Client: The target is a lipocalin-like domain-containing protein from Cytophagia, possibly just one domain of it. Its sequence: MVKWQLIEMAGNMSDVPPQKGEDMSWQEYYTLQPDSTFTKVRKTDKKMVASGRYAFVKIEDEQYVEFTYDSPNEIIGSCYAEAKETLRLVNGKMFGTWQACDGPGLTYERVTVNCEE

The starting antibody Fv: VH: DVQLQESGPSLVKPSQTLSLTCSVTGDYESKLLLSWIRKFPGNRLEYMGYVFLSRYKLYNPSLKSRISITRDTSKNQYYLDLNSVTTEDTATYYCANQYLKYWGQGTLVTVSA VL: DIVLTQSPATLSVTPGNSVSLSCRASQSIGNKLHWYQQKSHESPRLLIKYASTRMSGIPSRFRGRGRGTRFRLSINSVETEDFGMYFCQQNYDEILTFGGGTKLEIK

Here is the predicted structure of the unmutated complex.
């Protein structure tokens, strides 16, 4: 089991520093299981949970993870219509691609956890 | 700085394929999603579709049997192919990136015998 | 498809006067409505995103408002450089659509 914790949020304005830690507009993580299922949790003033399946894909010599949700939901952050997200994997970090359509720039860090959760 | 530039023929005969190129410069994120839009005579704008990460595509249903949008990352270029054109496809064609924030200058394509 | 209806089709104004342009959506789109200006022989220029947020470099005389199905673009004290076409565009649905445009012309 692998956990990806949101650690940084950036807007689309280059002169505004990114938000980190408790200053972020929400808290969020993915939990990836060995059976290729995942859960995403977003915490605002409420806890929102969504799930689906993931696959690692290589696109243009870069490594990505593609999340395919079981159903459309309000915590999906992506540029296309399907209930999917595609994030870039680089050096122990995972970067959102939602900023390509004016979403926030989201950075996640891998955290090792016990698979019993 | 993000810059977009359309290129291709200005005249295409009916029943042929209209092929255009968009060259893009800018940072990684400005090259993730590229859209094509066209403007008909009479000022009507139509969103044609996009390609995202060379892998995910969305085409306007009115065009989906005729349209293909692709990317060549080695050249930082994107392509529009529109098959089986008619005079009704005469328009100014634009490429635009993320959120239609940056647009190319546009290229007029006339479909005429 | 989400239909955007712009009115009026043409708006004649003397420079210095103020105008308001209307865009109506066929269903609620929240604030996902953007405004573009297009002058003759130029590409569309994004003025206002998300109904009310001015893009960098856009003069403060341009103001957007609205939510749901009704949106307006106001131009206070129109200047000669403001004449041209104005389009609204929705980003709520997967297939983006544009309004038919309002031509702002000198009276």

What is the site like?

Consultant: It spans strands, loops and a short helical stretch, with acidic E60, E66 and D102 around a more hydrophobic patch including Y64, C79, Y80 and A100. Target residues have no prefix, H: and L: mark the heavy and light chains, and numbering is sequential along each. All structures and binding effects here are computed, not measured.

Client: Each step is compared with the best design so far, the reference. L:G30 in CDR-L1 has no steady target contact. What does L:G30S do to the strength of the complex?

Consultant: Nothing notable is predicted. Serine makes no lasting contact either. Elsewhere, H:Y50 gains a hydrogen bond to the C79 backbone without evident benefit. The reference stays.

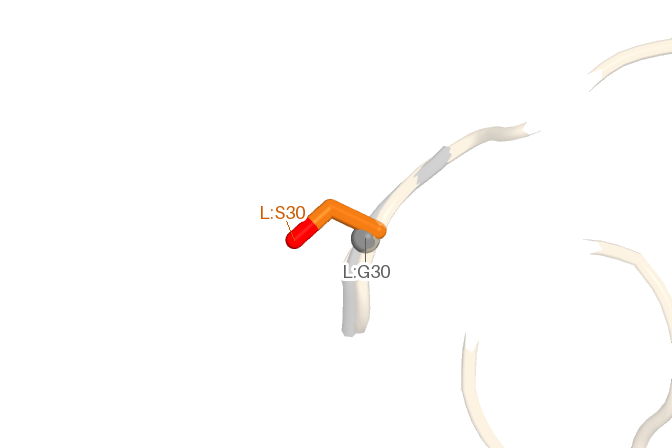
L:G30S, with the old binder overlaid on the new pose and no target residue near enough to draw; close-ups show old side chains gray, new ones orange and target residues blue. The close-ups each come from a single predicted structure, whose polar contacts are dashed; the text counts only contacts that most of the models share.

Client: H:Y50 in CDR-H2 grazes C79 and Y80. Would H:Y50I be preferred for engaging the target?

Consultant: No, the reference is predicted to bind far better. The variant has no reliable pose. Such light contacts hardly explain that; perhaps the ring supports the neighboring binding loops.

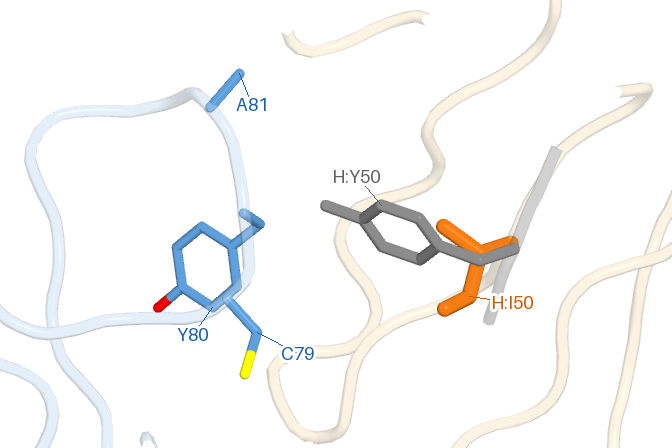
H:Y50I overlaid on the earlier pose, with target C79, Y80 and A81.

Client: H:L53 in CDR-H2 rests against Y64 and T86. Is H:L53Q likely to make the binder stickier?

Consultant: No, likely less sticky in the model. Glutamine touches and hydrogen-bonds to Y64 but loses T86. The polar bond apparently cannot replace leucine's hydrophobic fit.

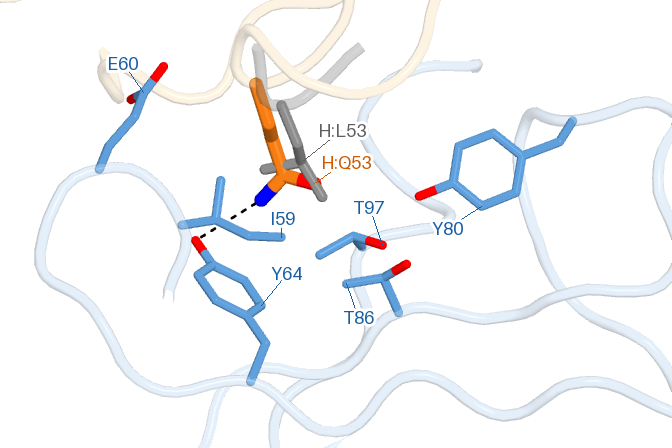
H:L53Q with target I59, E60, Y64, Y80, T86 and T97.

Client: L:I95 in CDR-L3 makes no lasting target contact. How does L:I95P affect the complex?

Consultant: It is predicted to strengthen it, and becomes the reference. Proline stays off the target too, but H:L33 and H:F52 now meet A100, and H:Y50 hydrogen-bonds to the C79 backbone. H:Y56 gives up T86 and its packing against E66. Proline restricts the backbone, so it may shape CDR-L3 and indirectly reseat the heavy chain.

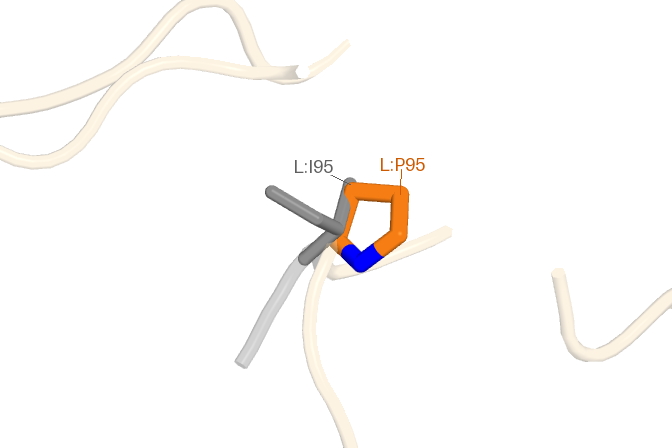
L:I95P, with the old binder overlaid on the new pose and no target residue near enough to draw.

Client: H:Y28 in CDR-H1 hydrogen-bonds to Y64 and leans on R88. Would H:Y28M be preferred?

Consultant: No, neither is predicted to bind better. Methionine loses both contacts and only brushes E62, so those interactions seem dispensable.

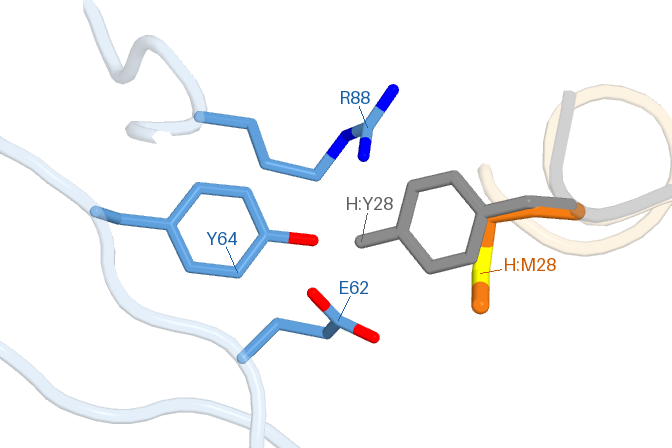
H:Y28M with target E62, Y64 and R88.

Client: Back to H:L53, against Y64 and T86. Is H:L53V likely to be stickier?

Consultant: No, weaker binding is expected. Valine loses both partners and merely skims I59 and T97, while H:R71 stops packing against E60. Hydrophobicity alone seems insufficient without leucine's reach.

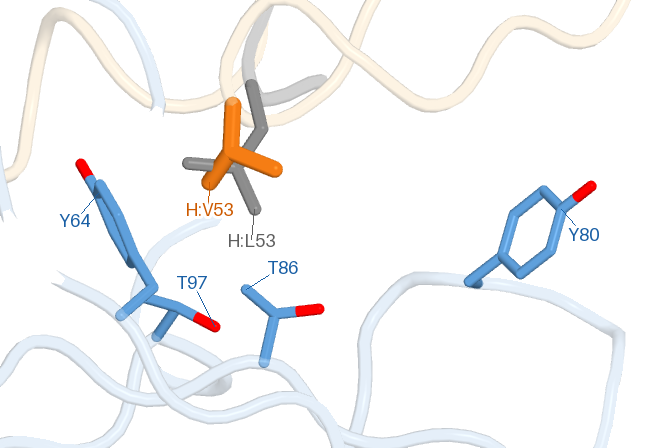
H:L53V with target Y64, Y80, T86 and T97.

Client: H:Y56 in CDR-H2 hydrogen-bonds to E66 and lies against Y80. What does H:Y56T do to binding?

Consultant: It weakens it, by prediction. Threonine keeps Y80, but its hydroxyl is probably too close to the backbone to reach E66.

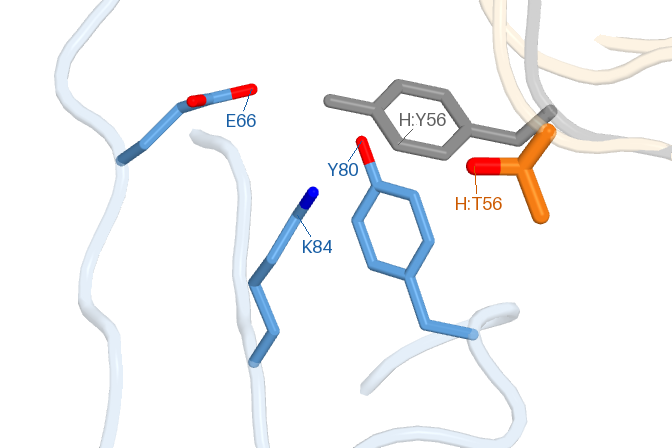
H:Y56T with target E66, Y80 and K84.

Client: Next door, H:R55 contacts I59 and forms a salt bridge with E66. Would H:R55A be preferred?

Consultant: No, the reference is far better in the predictions. Alanine loses both contacts. H:Y56 regains its hydrogen bond to T86, but H:E29 lets go of Q99, H:L33 of A100 and H:Y50 of C79. Arginine's long, positively charged side chain seems to anchor the wider interface.

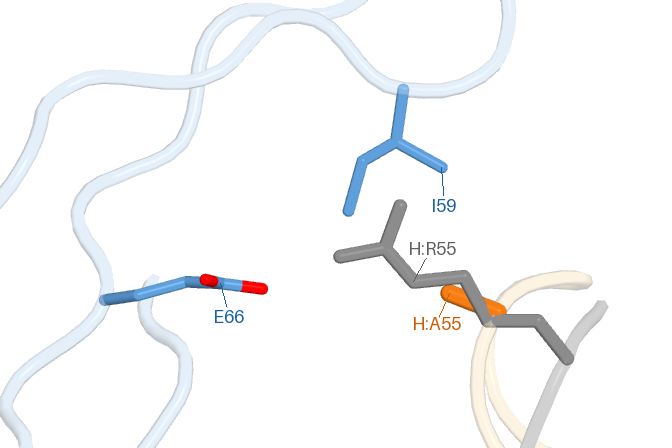
H:R55A with target I59 and E66.

Client: Is H:Y56M, replacing the tyrosine that meets E66 and Y80, likely to be stickier?

Consultant: No, it is predicted to be less sticky. Methionine still touches Y80, but has neither a ring nor a hydrogen-bond donor for E66. Length alone apparently does not suffice.

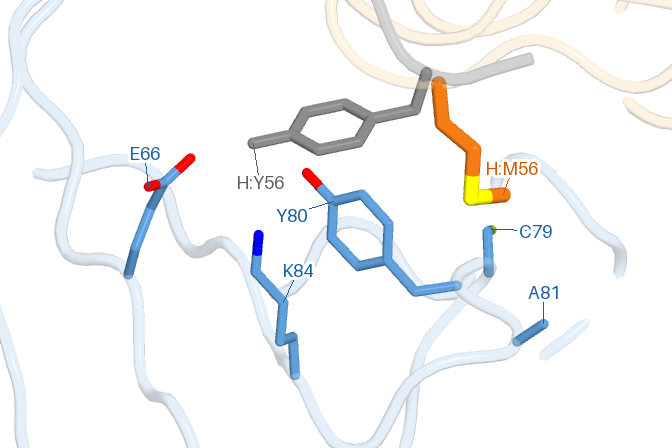
H:Y56M with target E66, C79, Y80, A81 and K84.

Client: L:Y50 in CDR-L2 sits against D102, hydrogen-bonding to its side chain and backbone. What does L:Y50F do?

Consultant: Little to the predicted strength, so the reference stands. Phenylalanine keeps the packing without the hydrogen bonds, suggesting the hydroxyl adds little.

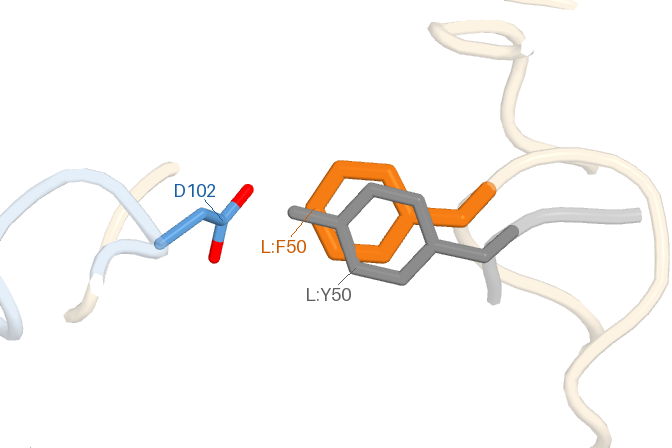
L:Y50F with target D102.

Client: In this reference, H:Y50 hydrogen-bonds to the C79 backbone. Would H:Y50F be preferred?

Consultant: No, they are expected to bind about equally. Phenylalanine loses the bond and just grazes C79. Given isoleucine's result on the earlier reference, the ring probably matters more than the hydroxyl.

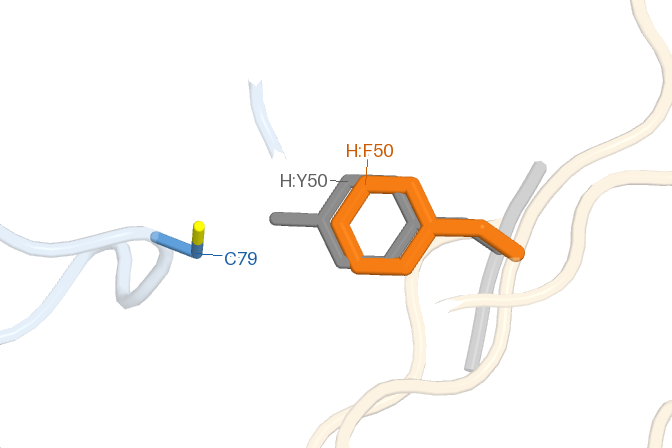
H:Y50F with target C79.

Client: H:L33 in CDR-H1 nestles against C79, A100 and C101. Is H:L33Y likely to make the binder stickier?

Consultant: No, likely less so in the model. Tyrosine keeps C79 and A100 but loses C101. H:L32 also loses A100 and H:Y99 its packing against D102, though H:Y56 bonds to T86 again. The larger ring may crowd its neighbors.

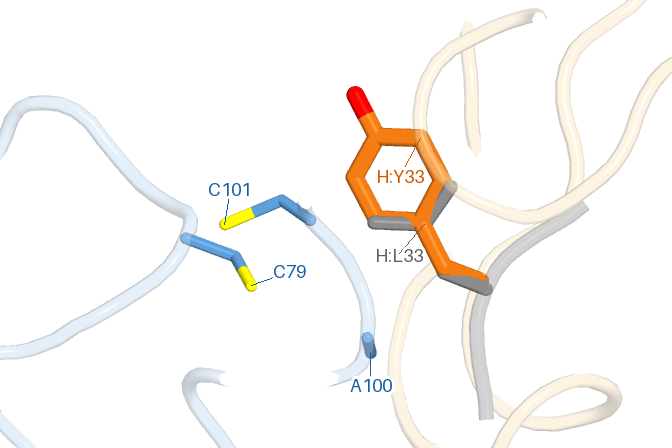
H:L33Y with target C79, A100 and C101.

Client: What does H:L53R do, at the leucine touching Y64 and T86?

Consultant: It greatly weakens predicted binding. No dependable pose emerges, so there are no contacts to interpret. Despite the acidic residues nearby, a long, charged side chain probably fits poorly where leucine packs.

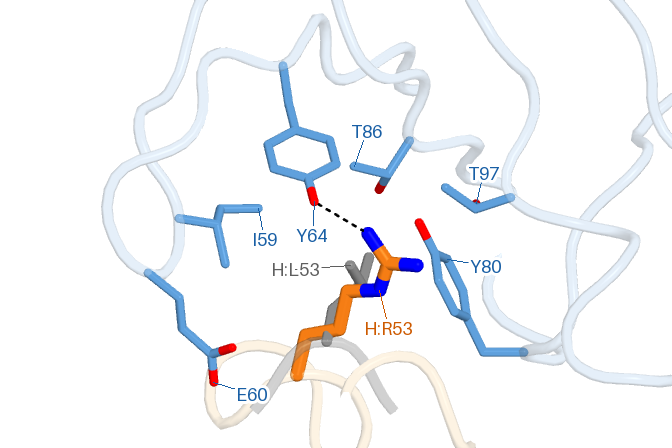
H:L53R with target I59, E60, Y64, Y80, T86 and T97.

Client: H:F52 in CDR-H2 contacts C79, Y80, T97 and A100. Would H:F52H be preferred?

Consultant: No, the reference is predicted to bind much better. Histidine keeps C79 and Y80, hydrogen-bonding to the latter, but loses T97 and A100. H:S54 switches its hydrogen bond from E60 to Y80, H:L53 leaves T86, and H:Y28 loses its bond to Y64. A smaller, polar ring seems unable to hold this hydrophobic patch.

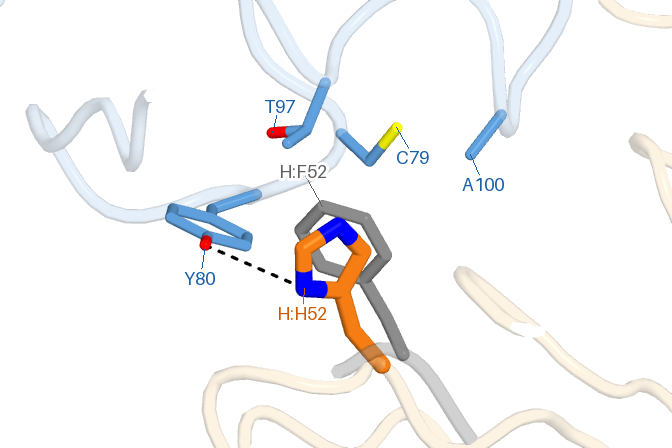
H:F52H with target C79, Y80, T97 and A100.

Client: Again at H:Y56, beside E66 and Y80, is H:Y56N likely to be stickier?

Consultant: No, the prediction is less sticky. Like threonine and methionine, asparagine retains Y80 without bonding to E66. Tyrosine's combination of ring, reach and hydroxyl probably matters, though these edits cannot separate them.

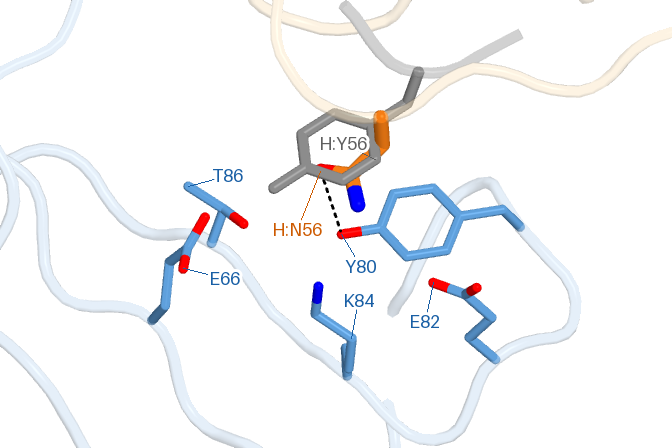
H:Y56N with target E66, Y80, E82, K84 and T86.

Client: H:Y99 in CDR-H3 lies against C101 and D102. What does H:Y99W do to the complex?

Consultant: It strengthens it in the model, and is carried forward as the reference. Tryptophan touches the same residues, so new partners do not explain the gain. Its broader ring may cover them more fully.

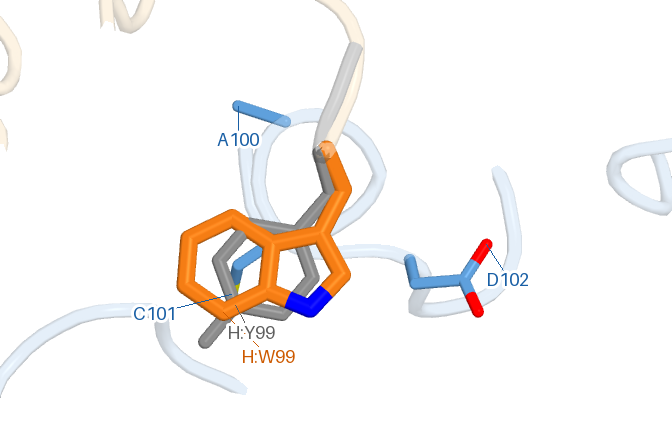
H:Y99W with target A100, C101 and D102.

Client: With H:W99 now against C101 and D102, would H:W99R be preferred?

Consultant: No, the tryptophan reference is predicted to bind better. Arginine keeps those partners, touches Q99, forms a salt bridge with D102 and hydrogen-bonds to the backbone at Q99, A100 and G103. However, H:F52 loses A100. The polar bonds may not repay the cost of shedding water and giving up aromatic packing.

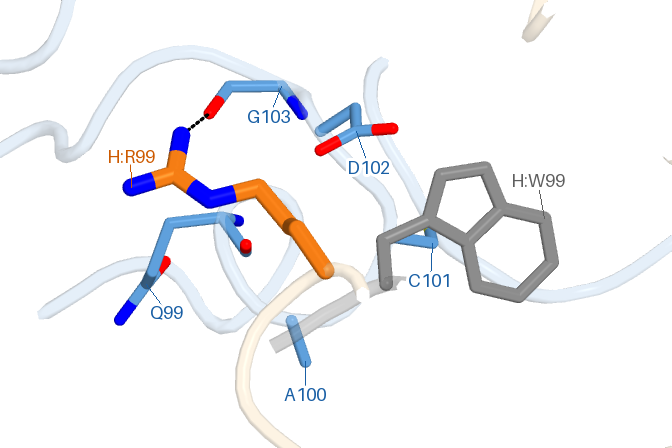
H:W99R with target Q99, A100, C101, D102 and G103.

Client: Which design is best overall?

Consultant: The one carrying L:I95P/H:Y99W, predicted to bind far better than the start, with a confidently modelled interface. Its sequence: VH: DVQLQESGPSLVKPSQTLSLTCSVTGDYESKLLLSWIRKFPGNRLEYMGYVFLSRYKLYNPSLKSRISITRDTSKNQYYLDLNSVTTEDTATYYCANQWLKYWGQGTLVTVSA VL: DIVLTQSPATLSVTPGNSVSLSCRASQSIGNKLHWYQQKSHESPRLLIKYASTRMSGIPSRFRGRGRGTRFRLSINSVETEDFGMYFCQQNYDEPLTFGGGTKLEIK

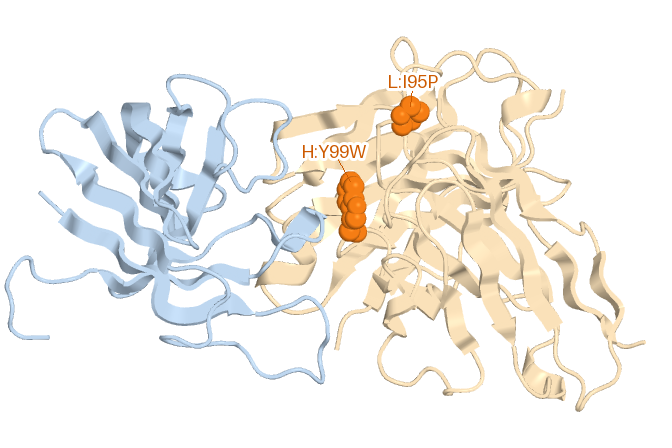
The whole final complex, with the target pale blue, the binder pale orange and side chains differing from the start as orange spheres.

Client: What does this target want from a binder?

Consultant: The predictions favor well-fitted hydrophobic side chains: H:F52 across C79, Y80, T97 and A100, H:L53 against Y64 and T86, H:L33 beside C79 and A100, and H:W99 over C101 and D102. They also favor positively charged H:R55 facing E66, an aromatic ring at H:50, and proline at L:95, away from the target. Tyrosine is preferred at H:56 beside Y80, although in the final model it hydrogen-bonds to the A81 backbone instead of E66.

H:Y28 and the hydroxyls of H:Y50 and L:Y50 each look expendable. The predictions argue against shortening H:R55, H:L53 or H:Y56, enlarging H:L33, or trading hydrophobic packing at H:52, H:53 or H:99 for polar contacts, even when that adds hydrogen bonds.